# Shaping a nanobody against a Fodinibius TonB-domain protein

The target is a TonB C-terminal domain-containing protein from Fodinibius, possibly just one domain of it.

Target sequence: MPTRYSHIFLISFSILLLSCSTTDKTKTAPEVSRENVKVVTETKPAIIGGIDALYQQLTYPSNNSRQTSTITLEANILVNKDGTVGQVSFNKDQYSKYKEAAREAIHAVNFVPGKRNGEAVNMFITIPIQFNAQ

Starting nanobody: QVQLQESGGGLVQAGGSLRLSCAASGTDFSNIGMGWYRQAPGKQREWVAGILSDGSTYYADFVKGRFTISRDNAKNTVFLQMNSLKPEDTAVYYCNRLFSPDYLRLGPWGKGTQVTVSS

Structure prediction before any mutation:
Amino acid sequence: MPTRYSHIFLISFSILLLSCSTTDKTKTAPEVSRENVKVVTETKPAIIGGIDALYQQLTYPSNNSRQTSTITLEANILVNKDGTVGQVSFNKDQYSKYKEAAREAIHAVNFVPGKRNGEAVNMFITIPIQFNAQ
Amino acid sequence: QVQLQESGGGLVQAGGSLRLSCAASGTDFSNIGMGWYRQAPGKQREWVAGILSDGSTYYADFVKGRFTISRDNAKNTVFLQMNSLKPEDTAVYYCNRLFSPDYLRLGPWGKGTQVTVSS
């Protein structure tokens, strides 16, 4: 699996622009004013193969045979500009075995790094990870 | 509604070559990263290669320079040139988006195209 990505050229509207709230394109497309040197183009990191790739790596904790409700963890993941995973933190203090399983899955998948103005940068992304009831 | 049609598979001897094609309809994928995946019997589907809208390419480690992904946006088509094929490359090959929006699962999947490499 490649662990290094050079480029992401997704056209995403990073629209935090007073003037570019022109909206015509508005919030979701690259139709924003094109002379505007204040435009920041930003794409978020992404899992290659989609969320399915993460779930393929996810091992349920062995004690979850009594889990009666879905547990959802929000993982806050630092994706480095070379595509490697840095810090991983979660929105909950509980569920340590589930957090460890999620952490292992996150380190096992391939990411494409986020970009700012065409350049790969370190960037946090938040991913919800579901452990369904069993 | 997105539809994906893979073609170009077949039976080939080890060391041979095949060129796979993936025709997409129902959306213009020129601004979308696309990828090839494969699934051998009894195994999970795994990523093979990816190509971003800007033409940047990425490959799984097992490819080791043997495969080349490319795209023709005018025809809404993605290709996988496979050279130096090995029996371990035997699988059904699928195309799909490289990423899912909003953490949804990838899909829908096409029927795929069978690649069989004999020793």

The target site spans loops K44–G50 and N110–K115, helical residues including I51, D52 and Q56, and strand I125–I127. Numbering is sequential along each chain rather than by an antibody scheme.

Every structure and binding verdict here comes from computation, not experiment. Each round makes substitutions in the running best, and only improvements carry forward.

## CDR3 and CDR1

Problem 1. In the binder's CDR3, Y103 hydrogen-bonds to the target's T126 backbone and rests against I127 and P128, while R105 forms a salt bridge with target D52. What happens if they swap, as Y103R and R105Y?

Solution. The variant is less likely to bind, by the model, and has no reliable placement. Losing the ring's packing, the charge pair or both may be responsible.

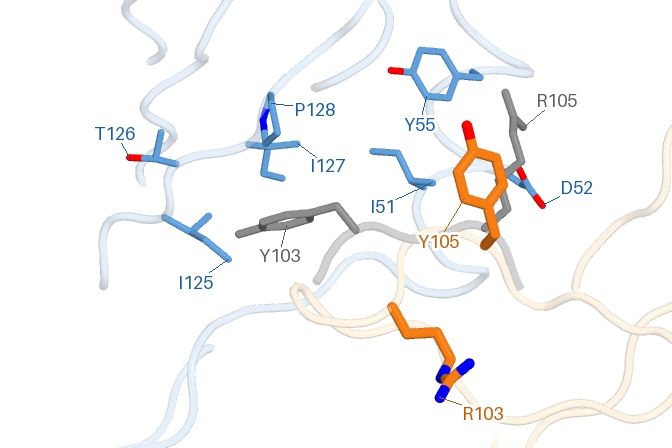
Y103R and R105Y overlaid on the earlier pose near target D52, T126 and I127, with old side chains gray, new ones orange and target residues blue. The close-ups each come from a single predicted structure, whose polar contacts are dashed; the text goes by what most predictions agree on, which may be fewer bonds.

Problem 2. Binder I32, in CDR1, makes no lasting target contact. What does I32K do?

Solution. It is predicted to be very helpful and joins the running best. The nanobody shifts position, yet K32 also lacks a steady partner, so its contacts do not explain the gain.

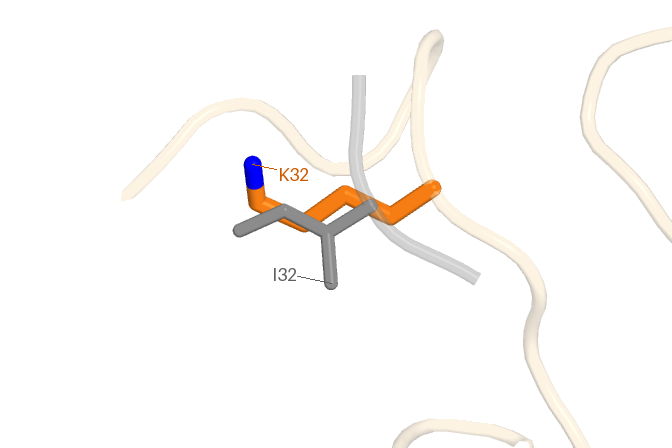
I32K, with no target residue near enough to draw.

## CDR2 and the middle of CDR3

Problem 3. In CDR2, L52 now lies against target V112, and Y58 against target P113. How do L52Q and Y58L fare?

Solution. The pair is expected to reduce affinity sharply. No convincing pose emerges. Polar glutamine may suit valine poorly, or leucine may not replace a ring against proline.

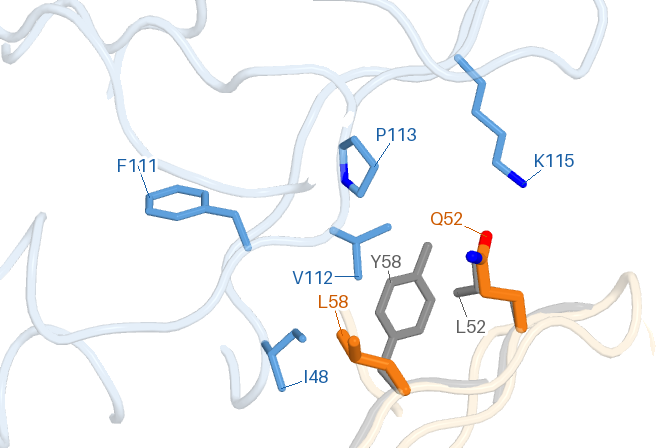
L52Q and Y58L overlaid on the earlier pose near target I48, V112 and P113.

Problem 4. Binder D102, in CDR3, has no consistent target partner. What follows from D102Y?

Solution. The result is far inferior by the score, and its placement is uncertain. No lost contact accounts for this; perhaps aspartate supports the loop's shape.

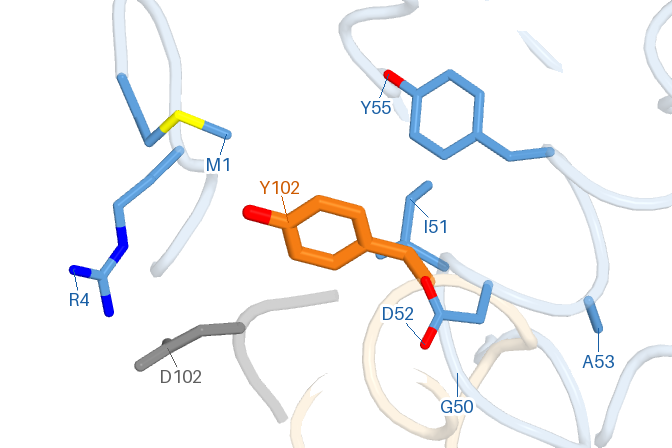
D102Y overlaid on the earlier pose near target R4, I51 and D52.

Problem 5. CDR2's D54 forms a salt bridge with target K115, and binder Y103 leans on target I125 and I127. What about D54N with Y103F?

Solution. Together they are predicted to be very harmful, leaving no dependable pose. Both roughly preserve shape, which suggests that the charge, the hydroxyl or both matter.

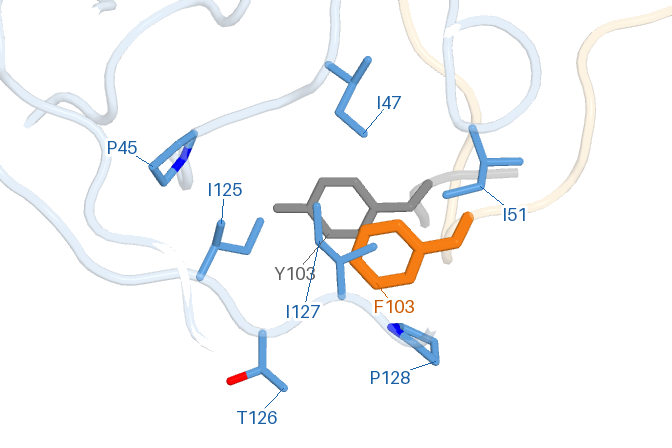
Y103F near target P45, I47, I125 and I127.

## CDR3 between helix and strand

Problem 6. CDR1's N31 has no stable target contact, while binder R105 still pairs with target D52. How do N31S and R105S compare?

Solution. They are expected to enhance affinity, and both are kept. S105 hydrogen-bonds to target D52, framework Q44 gains a hydrogen bond to target Q56, and S31 remains unengaged. A small polar residue may fit beside the helix better than arginine, though neither substitution is tested alone.

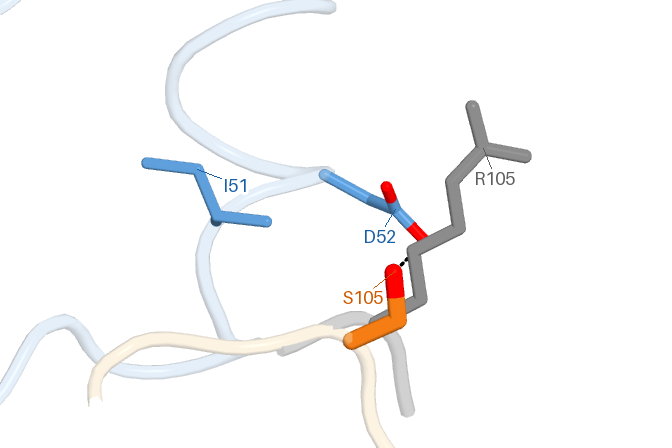
R105S beside target I51 and D52.

Problem 7. Binder D102 now grazes target R4 and Y5. What is the effect of D102H?

Solution. By the model, this design is much less likely to bind. It finds no clear pose. Negative charge near target R4 might matter, but such faint contact is weak evidence.

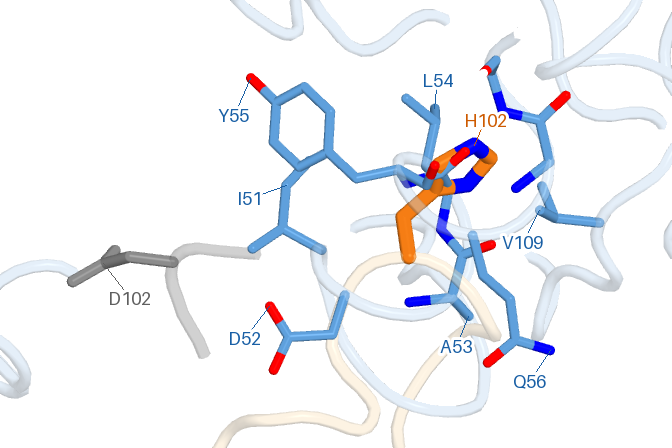
D102H overlaid on the earlier pose near target I51, D52 and Y55.

Problem 8. CDR3's F99 presses against target A46 and V112, and Y103 against target I127. What comes of F99Q with Y103K?

Solution. A large reduction in affinity is expected. The binder cannot be placed reliably, plausibly because polar and charged side chains cover these hydrophobic surfaces poorly.

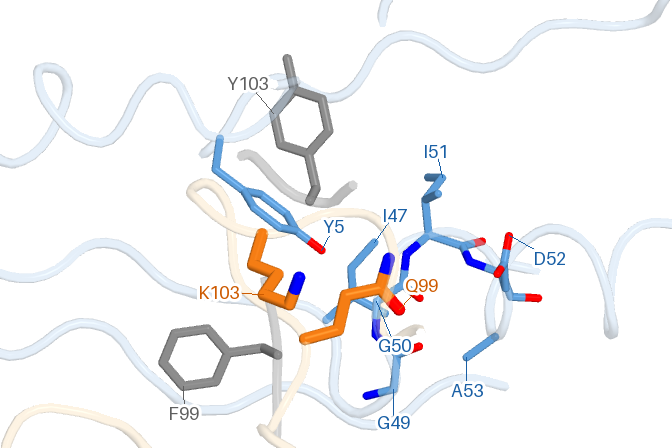
F99Q and Y103K overlaid on the earlier pose near target I47, G49 and I51.

Problem 9. Binder D102 brushes target R4 and Y5, and S105 hydrogen-bonds to target D52. Where do D102W and S105T lead?

Solution. By the score, the variant is far inferior. In a shifted pose, W102 meets target P128, T105 touches target D52 without the hydrogen bond, and binder L98 loses target V112. The new packing apparently cannot repay those losses.

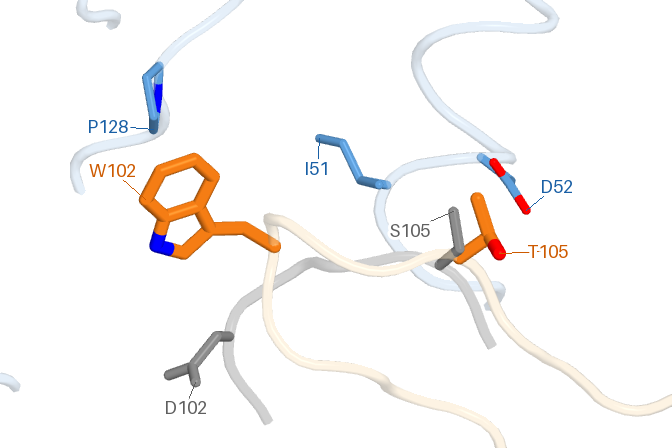
D102W and S105T near target I51, D52 and P128, with the old binder overlaid on the new pose.

Problem 10. Next to S105 and its bond to target D52, binder L106 covers target G49 and G50. What do S105R and L106K bring?

Solution. They are predicted to be highly harmful, and no trustworthy pose results. Since earlier designs accommodate R105, suspicion falls on placing lysine's charge against the glycines, although that change is not isolated.

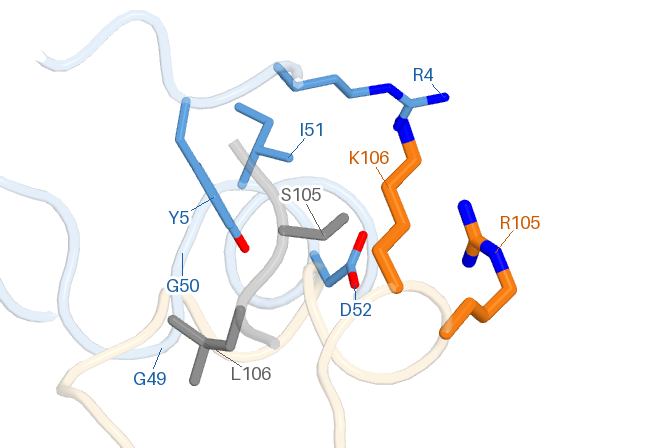
S105R and L106K overlaid on the earlier pose near target G49, G50 and D52.

## CDR2 and the CDR3 backbone

Problem 11. Binder L52 touches target V112, and L104 shares a backbone-to-backbone hydrogen bond with target I51. How does the design respond to L52F and L104G?

Solution. It becomes much less likely to bind, by the model. Both contacts survive, but the pose moves. Binder Y103 gains a hydrogen bond to the target's P45 backbone, while binder Q44, S56 and Y58 lose interactions with target Q56, K115 and P113, respectively. Phenylalanine's bulk may displace CDR2, or glycine may loosen CDR3.

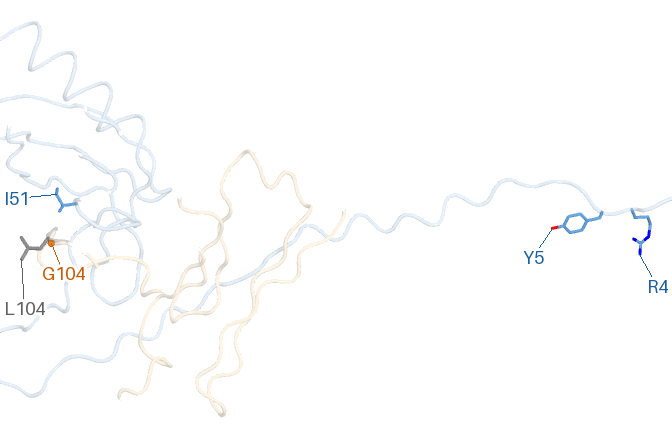
L104G near target R4, Y5 and I51.

Problem 12. Binder Y58 sits against target P113, and L104 has its backbone bond to target I51. What about Y58M with L104E?

Solution. This pair is superior by the score and enters the running best. M58 contacts target I48 and V112, and E104 keeps the backbone bond, although binder Q44 loses its hydrogen bond to target Q56. Flexible methionine may fit the hydrophobic patch better, but glutamate could also contribute.

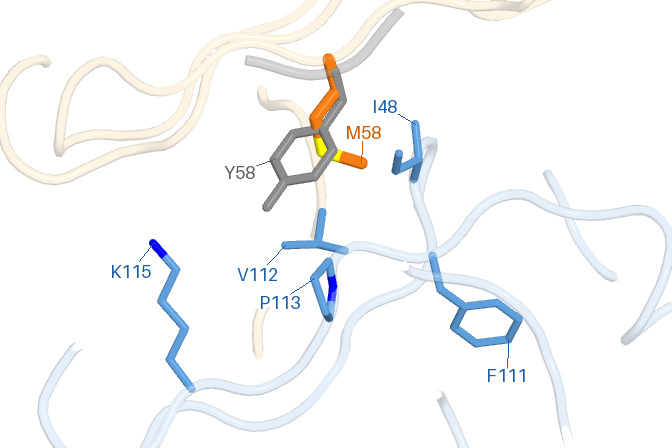
Y58M near target I48, V112 and P113.

## CDR3 over the isoleucines and glycines

Problem 13. Binder Y103 now hydrogen-bonds to the target's P45 backbone and nestles among target I47, I125 and I127. What does Y103L do?

Solution. It is expected to reduce affinity. L103 only skims target I51, T126 and P128. Hydrophobicity alone seems insufficient without tyrosine's reach and hydrogen bond.

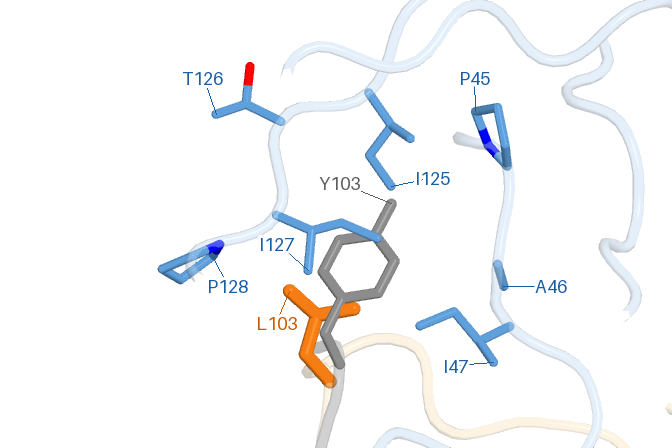
Y103L near target P45, I47, I125 and I127.

Problem 14. CDR1's S31 has no steady target partner, while binder L106 lies over target G49 and G50. How do S31I and L106K fare?

Solution. The combination is predicted to be very harmful, with no settled pose. Both variants carrying K106 behave this way, which strengthens the case against it without clearing S31I.

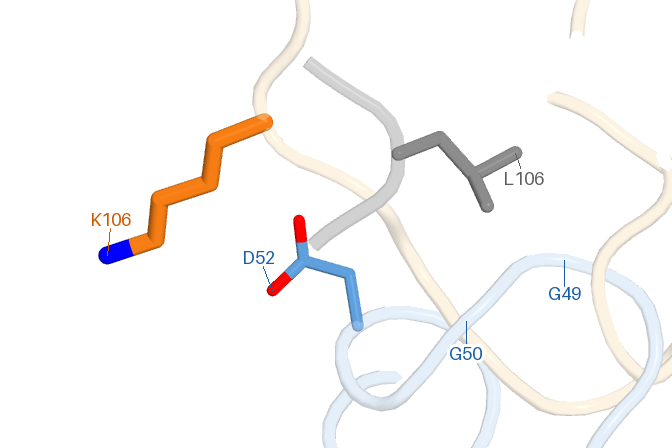
L106K overlaid on the earlier pose near target G49, G50 and D52.

Problem 15. Binder Y103 engages target P45 and the neighboring isoleucines, and S105 bonds to target D52. What happens with Y103W and S105F?

Solution. The design is inferior by the score. W103 keeps the isoleucine contacts, adds target A46 and hydrogen-bonds to the target's T126 backbone instead. F105 rests on target I51 and D52 without serine's hydrogen bond. Covering a carboxylate with a nonpolar ring may be costly, though tryptophan could share the blame.

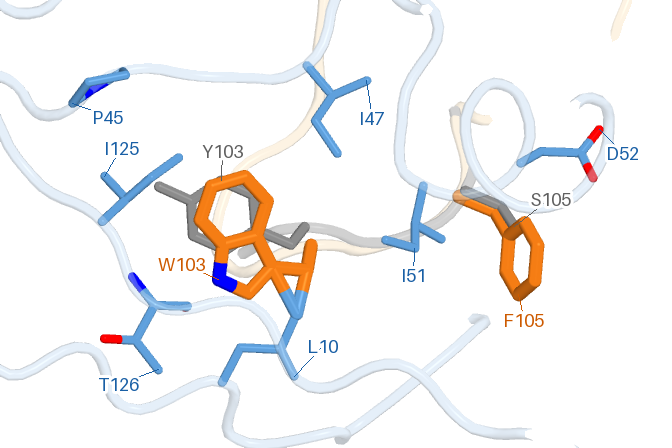
Y103W and S105F near target I47, I51, D52 and T126, with the old binder overlaid on the new pose.

## The whole interface

The overall best comes from round 12 and carries N31S, I32K, Y58M, L104E and R105S. By the model, it is far more likely to bind than the starting nanobody, and its interface is confidently predicted.

Final nanobody: QVQLQESGGGLVQAGGSLRLSCAASGTDFSSKGMGWYRQAPGKQREWVAGILSDGSTMYADFVKGRFTISRDNAKNTVFLQMNSLKPEDTAVYYCNRLFSPDYESLGPWGKGTQVTVSS

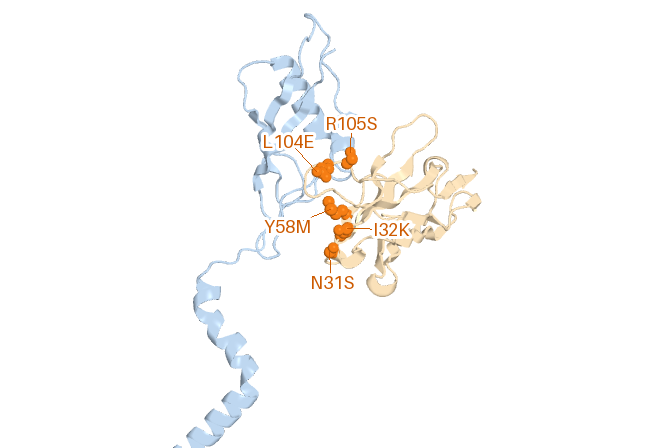
The final complex, with the target pale blue, the binder pale orange and side chains that differ from the start as orange spheres.

What does this target want? The predictions favor a hydrophobic center: binder L52, M58, L98 and F99 over target A46, I48 and V112, tyrosine at 103 among the target's isoleucines, and leucine at 106 over its glycines. Backbone bonds join binder L98 and E104 to target G49 and I51. Framework Y37 and W47 add contacts but, like L98, are never varied.

Around that center, the predictions favor binder D54 facing target K115 and a small hydrogen-bonding serine at 105 facing target D52. They also favor binder K32 and D102, for reasons the contacts leave open. They argue against polar or charged replacements at binder positions 52, 99 and 106, extra bulk at 52 or 105, glycine at 104, and every tested replacement of D102 or Y103. Many of these preferences rest on paired substitutions and remain inferences.